# Substitutions in a minibinder against a Piroplasmida sulfhydryl oxidase

The target was a sulfhydryl oxidase from Piroplasmida.

Target sequence: MVWLFSYIKDAFKRCEDAACRDEHDPSLVASATGTTLPPTRSELGRAGWLYLHSLAANFPDNPTELDSLRVKAWCYSFAELYPCHICKDGLVEIYKRIPPVTDNRRQFLLWTHDLHNAVNRDLSYPVFNATYEDLLRKYGPGGNV

Starting binder: SREEKIAELKEEIEYINEEIKGYSEALAKAIADDEAEDKERKQLMIEWYRIMIEFYRKYRRVTKEELAKLQ

Predicted structure:
């Protein structure tokens, strides 16, 4: 009972399977509703960025200390549980240089931008330059339904 | 009732104390594990344990303040 965290950790071991791999297995069949295949590493990454940027853009401007600590803990749990071992190792190294900053919406959203560029640089992808206002416009309240 | 709320807050404080104890023990074990196969993962878990302890310490303080208002 006290060690539920160990079970949660083991439940994500299977992220080494098709969903975490950068290749499709031709024997895998999409759901009965279509021809979709399991997500690639790139598709997983794009969904992860959409979620992370949106989470930060909708974070309170003046959060409580408990809210800030909760989302900071979430950031470390997210990296530890990320369903791609190679991707997770990269996130660990970046967190050492750019640890999550969750004191308020501005700092958290800008941190997600810095994290994203750090990942892009590691992958030799172009980095992007966005202001806080640009990020809020794209991901913030009223921009999503 | 007021008496029921007081009892609930006292139980919550006891729960919070158990959580802090559990995370503190897990943190100590993680720090002491020199044989961890994945040192980077170990460091993420150490930071997570520290944040969880800080979270529950703050939660305990807030809960004690609420209890004090009713007494």
């Amino acid at each position: 009972m006290v060690w539920l965290f160990s079970y949660i950790k083991d439940a994500f071991k299977r992220c080494e399977d098709a969903a975490c791999r950068d290749e499709h297995d031709p024997s895998l069949v999409a759901s009965a509703t279509g021809t979709t295949l399991p997500p690639t590493r790139s598709e997983l990454g794009r969904a992860g960025w959409l979620y992370l940027h949106s989470l930060a853009a909708n974070f309170p401007d003046n959060p409580t200390e408990l809210d800030s600590l909760r989302v900071k803990a979430w950031c470390y749990s997210f990296a530890e549980l990320y369903p791609c071992h190679i991707c997770k190792d990269g996130l660990v190294e970046i967190y050492k240089r750019i640890p999550p900053v969750t004191d308020n919406r501005r700092q958290f959203l800008l941190w997600t931008h810095d994290l994203h560029n750090a990942v892009n640089r590691d992958l030799s992808y172009p980095v992007f330059n966005a202001t806080y206002e640009d990020l809020l416009r794209k991901y913030g309240p009223g921009g999503n339904v | 009732s007021r008496e029921e709320k007081i009892a609930e807050l006292k139980e919550e404080i006891e729960y919070i104390n158990e959580e802090i104890k559990g995370y503190s023990e897990a943190l100590a074990k993680a720090i002491a594990d020199d044989e961890a196969e994945d040192k980077e993962r170990k460091q993420l878990m150490i930071e997570w344990y520290r944040i969880m302890i800080e979270f529950y310490r703050k939660y305990r303080r807030v809960t004690k303040e609420e209890l004090a208002k009713l007494q």

All structures and binding effects described here came from computer predictions, not from measurements at the bench.

## Charged residues along helix 2

Round 1 tried E54N+R61K on the binder's helix 2. E54 had rested against target L69, near the like-charged E65, which binder R61 only grazed. The computed result was weaker binding. No reliable bound arrangement emerged, so contacts could not explain the loss, and the starting design remained the current lead.

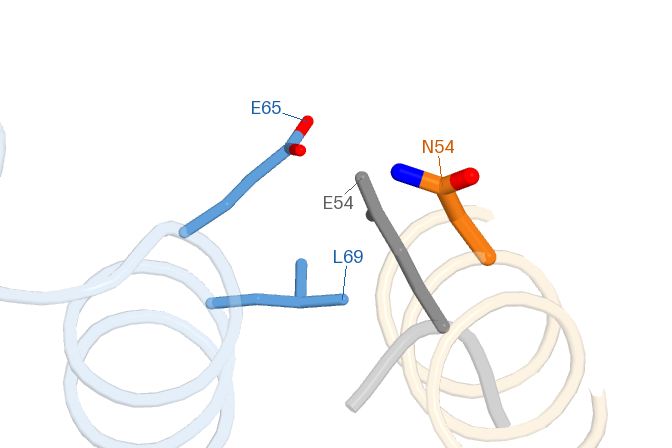
E54N beside target E65 and L69, with the old side chain in gray, the new one in orange and target residues in blue. Here and below, any dashes link polar atoms that lie close in one sampled model; the text follows the consensus of the predictions, so the two can differ.

Round 2 combined R41Y+M45L+E47K+K58R. R41 had formed a salt bridge with target E80, which M45 also touched, while E47 lay against target Y76 and K58 paired with target E65. The model said the set weakened the interface, and it was dropped. The variant could not be placed with confidence, and no single substitution could be blamed.

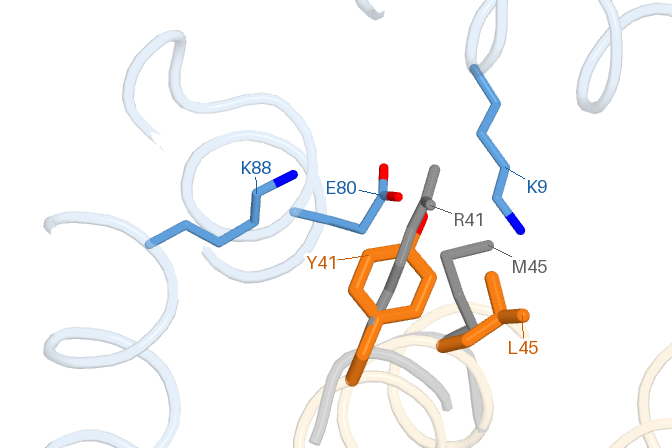
R41Y+M45L laid onto the earlier design's pose, near target K9, E80 and K88.

Round 3 made E40S, early in helix 2, where the glutamate had leaned on target V92. Once it was made, the binder was predicted to grip far more tightly, and it became the current lead. S40 kept the V92 contact and hydrogen-bonded to target D89. Binder D38 also gained a salt bridge with target K88, and binder L44 reached target Y95. A small hydroxyl side chain probably suited the acidic D89 better than a long, negative one.

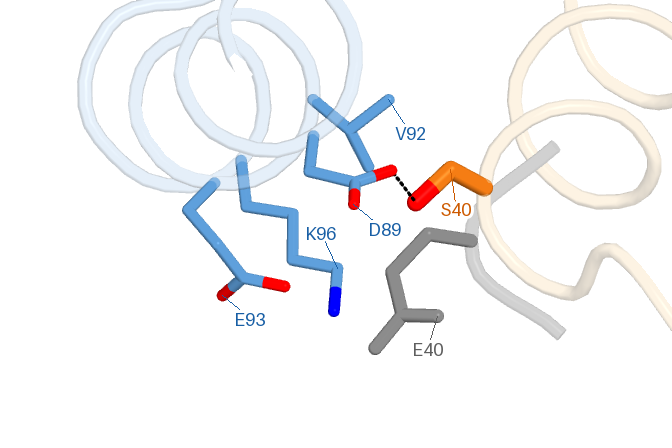
E40S with target D89, V92, E93 and K96.

## The middle and far end of the binding face

Round 4 tested L44F. The leucine had nestled among target Y76, A79, E80, K88, V92 and Y95. Predicted affinity turned out lower, so leucine stayed. F44 touched all of these except K88, while the binder's D38 lost its bridge to K88 and its S40 switched from target D89 to E93 and K96. The ring may have nudged the helix out of position.

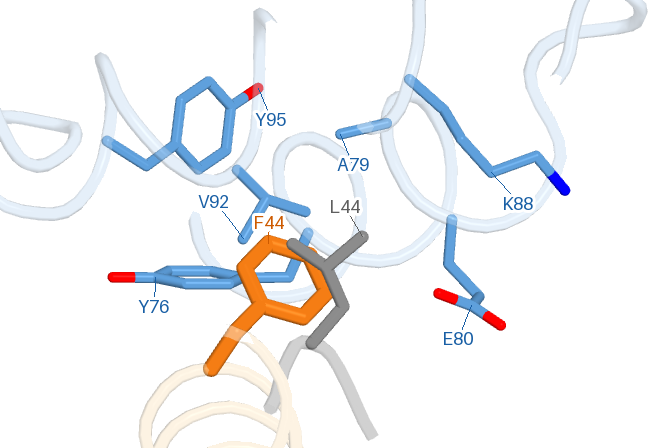
L44F among target Y76, A79, E80, K88, V92 and Y95.

Round 5 put L44A into the same pocket. In silico, affinity fell sharply, and the variant was discarded with no trustworthy bound structure. Taken with the phenylalanine result, this suggested a pocket that needed filling by a side chain of the proper size.

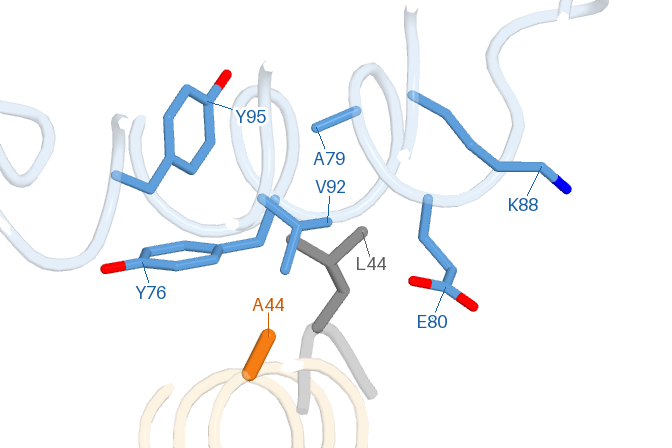
L44A with target Y76, A79, E80, K88, V92 and Y95.

Round 6 moved along helix 2 to F55L, where the ring had covered target L66 and L69. Predicted binding afterward was greatly reduced, and F55 stayed. The model found no convincing placement, but leucine may have lacked the reach and flat surface to cover that patch.

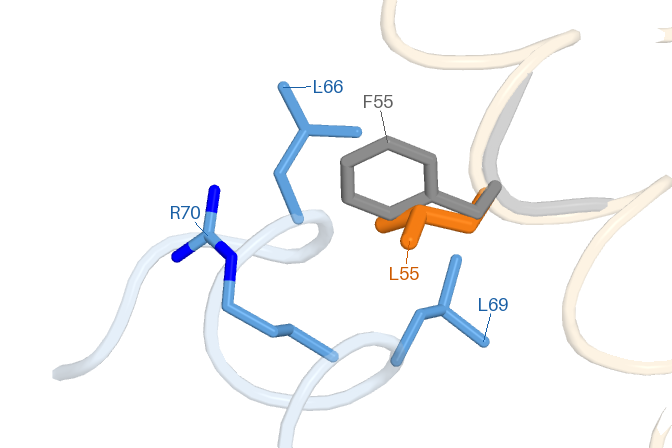
F55L laid onto the earlier design's pose, beside target L66, L69 and R70.

Round 7 tried Y15W+S40A+Q43E+L44F. Y15, in helix 1, had no stable target contact, S40 and Q43 had hydrogen-bonded to target D89 and K96 respectively, and L44 had filled its pocket. Binding was computed to be weaker, and the set was rejected. E43 formed a salt bridge with target K96, but A40 only brushed the surface, W15 stayed unengaged and F44 again missed target K88. Since L44F had hurt on its own, the other substitutions were hard to judge.

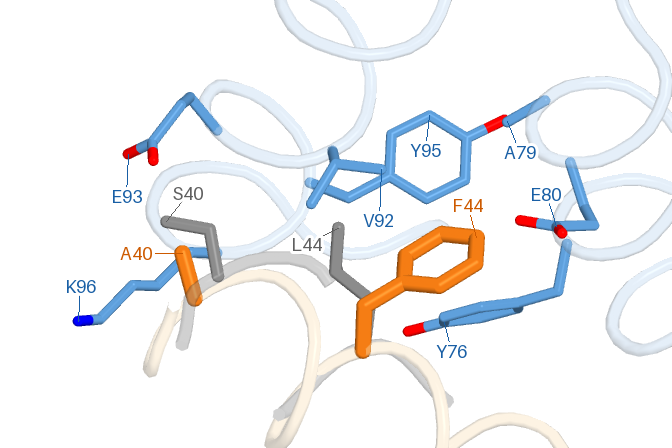
L44F+S40A, with the old binder laid onto the new pose, near target Y76, E80, V92, Y95 and K96.

Round 8 introduced I51V+F55Y+Y56L+K58A. I51 had sat among target L69, K72, A73 and Y76, F55 on target L66 and L69, and K58 against target E65 and L66. Y56 had made no lasting contact. According to the model, the set strengthened the interface, and it became the current lead. V51 and Y55 kept their predecessors' partners, L56 remained out of contact, and A58 touched E65 without the salt bridge. These contacts did not explain the gain, though that bridge was evidently dispensable in this combination.

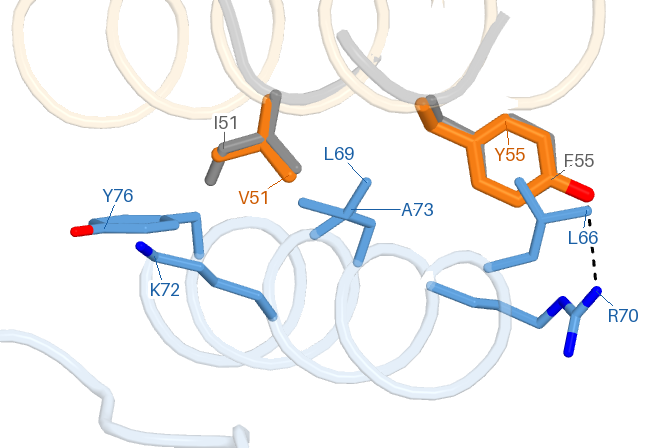
I51V+F55Y with target L66, L69, R70, K72, A73 and Y76.

## The pocket and its polar surroundings

Round 9 tested L44F+E47G+Y59D+R61E. Besides the pocket leucine, this replaced E47 on target Y76, Y59 on target L66, and R61, by then salt-bridged to target E65. With these in place, the binder was expected to hold on far more loosely, and none was kept. G47 and D59 scarcely reached their partners, E61 had no stable contact, and binder S40 lost its bond to target D89. Lost packing and new acids near target E65 plausibly added to the cost of L44F.

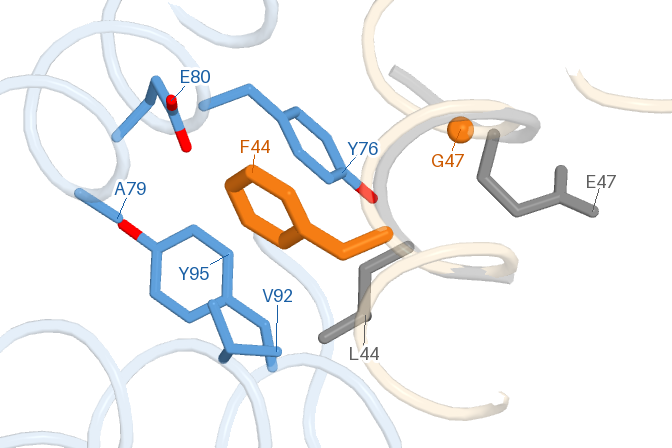
L44F+E47G, with the old binder laid onto the new pose, near target Y76, A79, E80, V92 and Y95.

Round 10 made Y23K+Q43E. Y23, in helix 1, had no persistent target contact, and Q43 had rested on target V92. Modelled affinity came out higher, making this the current lead. E43 kept V92 and formed a salt bridge with target K96, despite the nearby target E93. K23 stayed off the interface, and binder M52 picked up target A73. The bridge was a tempting explanation, but this round could not separate the substitutions.

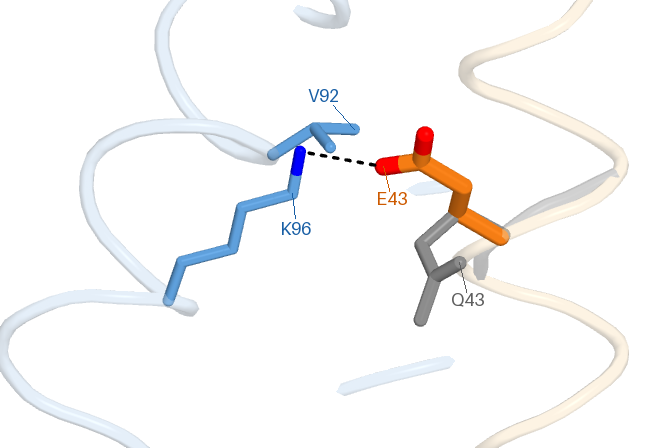
Q43E beside target V92 and K96.

Round 11 combined R41L+E43D+L44I+V51I. R41 and E43 had paired with target E80 and K96 respectively, L44 had occupied the pocket, and V51 had sat between target L69 and Y76. In silico, affinity dropped steeply, and the current lead stood. D43 kept its bridge and I51 its neighbors, but L41 could only rest against E80, I44 missed target K88, and binder S40 came away from target D89. The lost charge pair and the altered branching at 44 were both plausible causes.

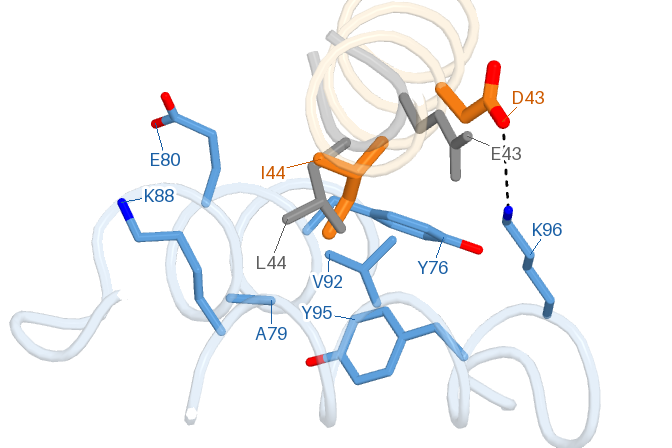
L44I+E43D with target Y76, E80, K88, V92, Y95 and K96.

Round 12 tried L44V alone, replacing a side chain that had touched target A79, E80, K88, V92 and Y95. Binding after this was predicted to be much reduced, so leucine remained. V44 reached only target Y76 and V92, and the binder's links from D38 to target K88 and from S40 to target D89 disappeared. Leucine's length and shape seemed both to fill the pocket and to hold the neighboring polar contacts in register.

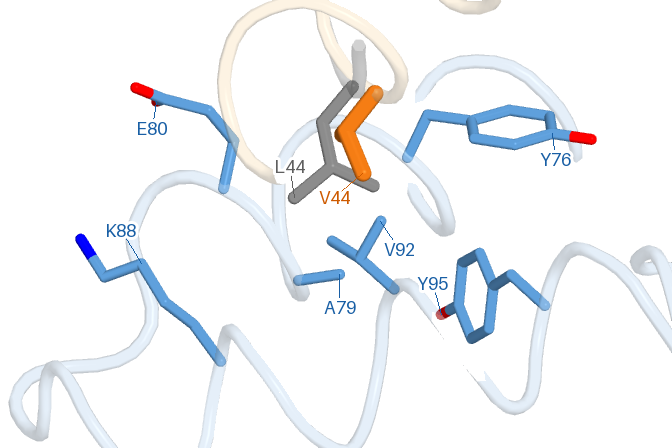
L44V among target Y76, A79, E80, K88, V92 and Y95.

## The two ends of the interface

Round 13 made D38G+M52I+E54A+Y55E. D38, in the loop before helix 2, had paired with target K88. M52 had touched target A73, E54 target L69, and Y55 target L66, L69 and R70. The calculation gave far weaker binding, and the set was dropped. E55 gained a salt bridge with R70 but left L66, G38 lost contact, A54 only skimmed L69, and I52 kept A73. The new charge pair apparently could not repay the combined losses.

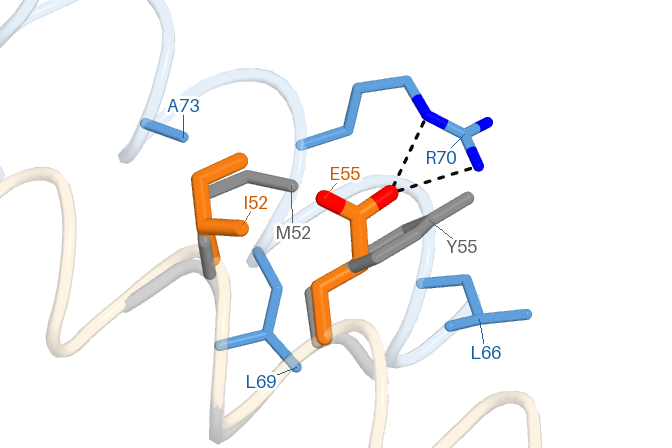
Y55E+M52I with target L66, L69, R70 and A73.

Round 14 tested R61K, at the arginine paired with target E65. The model left the interface about as strong as before, and R61 was retained. K61 made no consistent contact, which suggested that this peripheral bridge contributed little, as is common for charge pairs exposed to water.

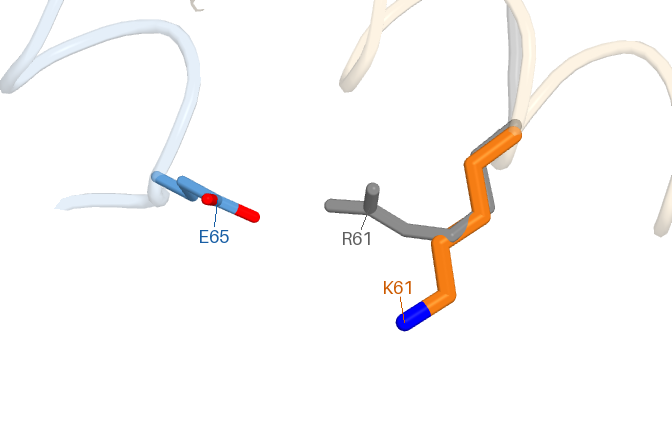
R61K beside target E65.

Round 15 tried S40E+E43Q+L44F+Y55F. S40 had bonded to target D89, E43 had paired with target K96, L44 had held the pocket, and Y55 had covered target L66, L69 and R70. So altered, the binder was predicted to grip much more loosely, and it was set aside. E40 paired with K96, Q43 hardly touched it, F44 missed target K88, and F55 kept the tyrosine's partners. The loss agreed with the earlier single substitutions favoring serine at 40 and leucine at 44.

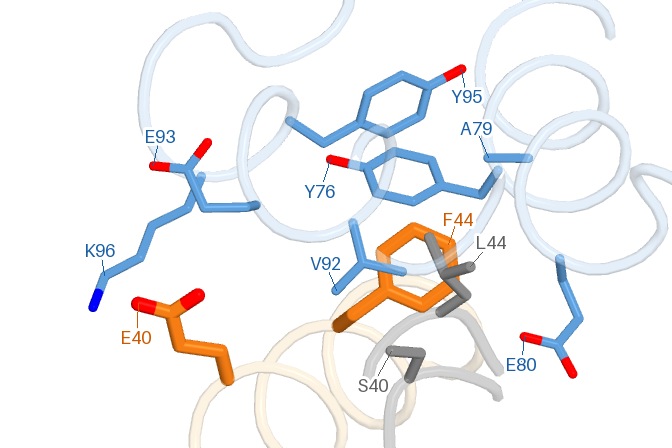
L44F+S40E with target Y76, E80, V92, E93, Y95 and K96.

Round 16 made E54D+Y55E, where both old residues had touched target L69 and the tyrosine also target L66 and R70. Computed affinity turned out far lower, and neither was kept. Those neighbors all remained, and E55 added a bridge to R70, yet at the other end binder S40 lost its bond to target D89. As with F55L, removing the ring was the likely problem, although E54D could have contributed.

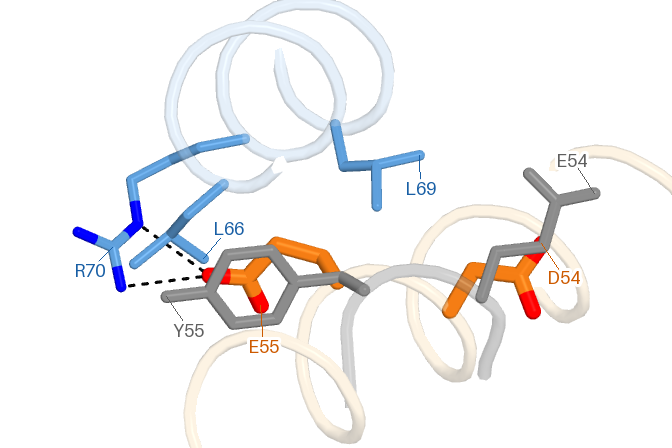
Y55E+E54D with target L66, L69 and R70.

## The flanks of helix 2

Round 17 tested E43Q, at the glutamate that had touched target V92 and paired with target K96. In silico, affinity was essentially unaltered, and the current lead stood. Q43 kept only V92. The bridge therefore seemed worth little, perhaps offset by repulsion from target E93. That hinted that Y23K had mattered in round 10, for reasons the contacts did not show.

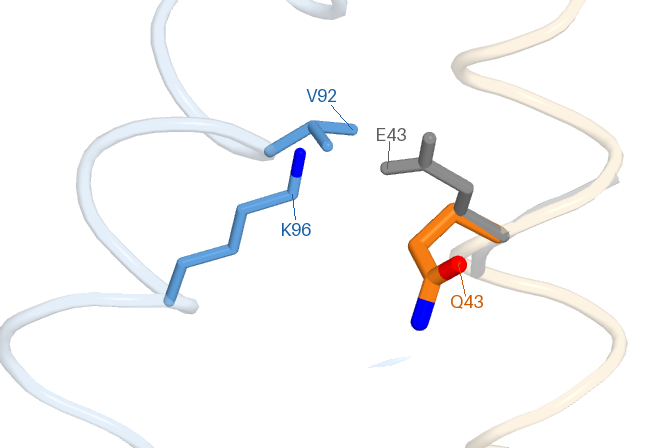
E43Q beside target V92 and K96.

Round 18 replaced the same glutamate, next to target V92 and K96, through E43F. Predicted binding improved, and this became the current lead. F43 lay against both residues, with neither the salt bridge nor the like charge near target E93. The ring probably covered the valine and the lysine's hydrocarbon stem better than glutamate or glutamine had.

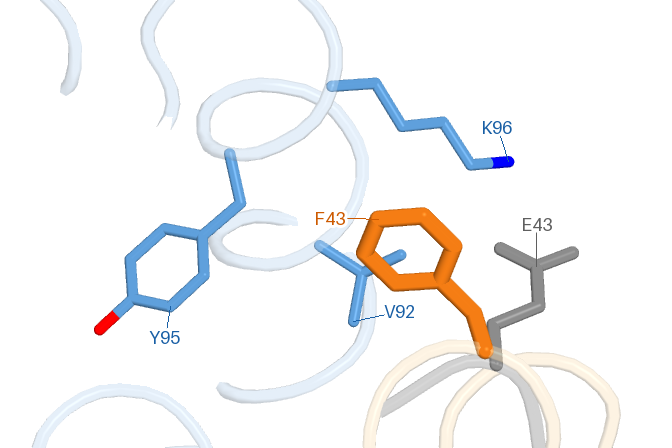
E43F with target V92, Y95 and K96.

Round 19 tried M52K, where methionine had touched target A73. Computed binding was about the same, so M52 stayed. K52 also touched A73, presumably because lysine's aliphatic stem could supply the same modest contact.

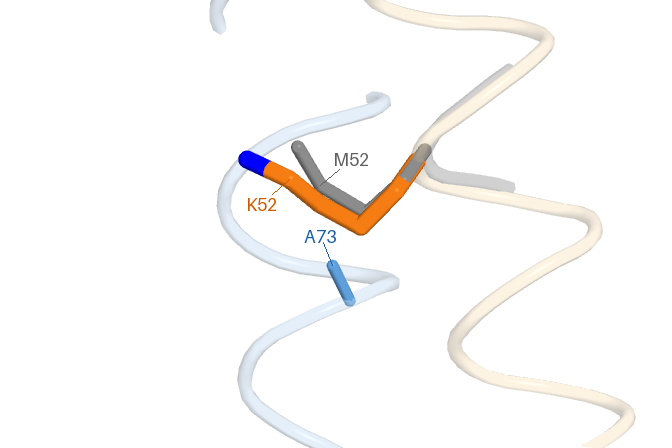
M52K beside target A73.

## The interface as a whole

The best design came from round 18 and was predicted to bind far better than the start, with a confidently modelled interface. Relative to the start, it carried Y23K+E40S+Q43F+I51V+F55Y+Y56L+K58A.

Final binder: SREEKIAELKEEIEYINEEIKGKSEALAKAIADDEAEDKSRKFLMIEWYRVMIEYLRAYRRVTKEELAKLQ

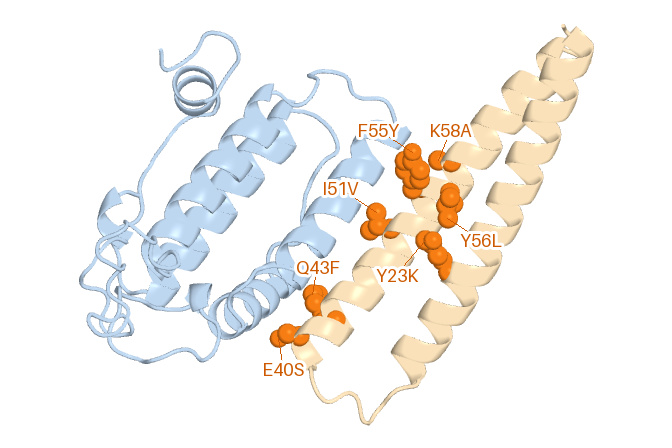
The final complex, with the target in pale blue, the binder in pale orange and side chains that differ from the start as orange spheres.

The predictions favored a binder helix with closely fitted nonpolar side chains. At binder position 44, they preferred leucine for the pocket around target A79, V92 and Y95. At 40, they favored a small serine able to bond to target D89. They also favored aromatic rings at 55, over target L66 and L69, and at 43, against target V92 and K96. Between these, binder V51 and W48 lay around target A73, and binder R41 paired with target E80, though none of those positions was tested alone.

The predictions argued against alanine, valine or phenylalanine at 44, glutamate at 40, and losing the ring at 55. They tolerated lysine at 52 and 61, and gave little reward for salt bridges to target E65 or K96. On this target, they favored keeping well-fitted packing over trading it for another charge pair.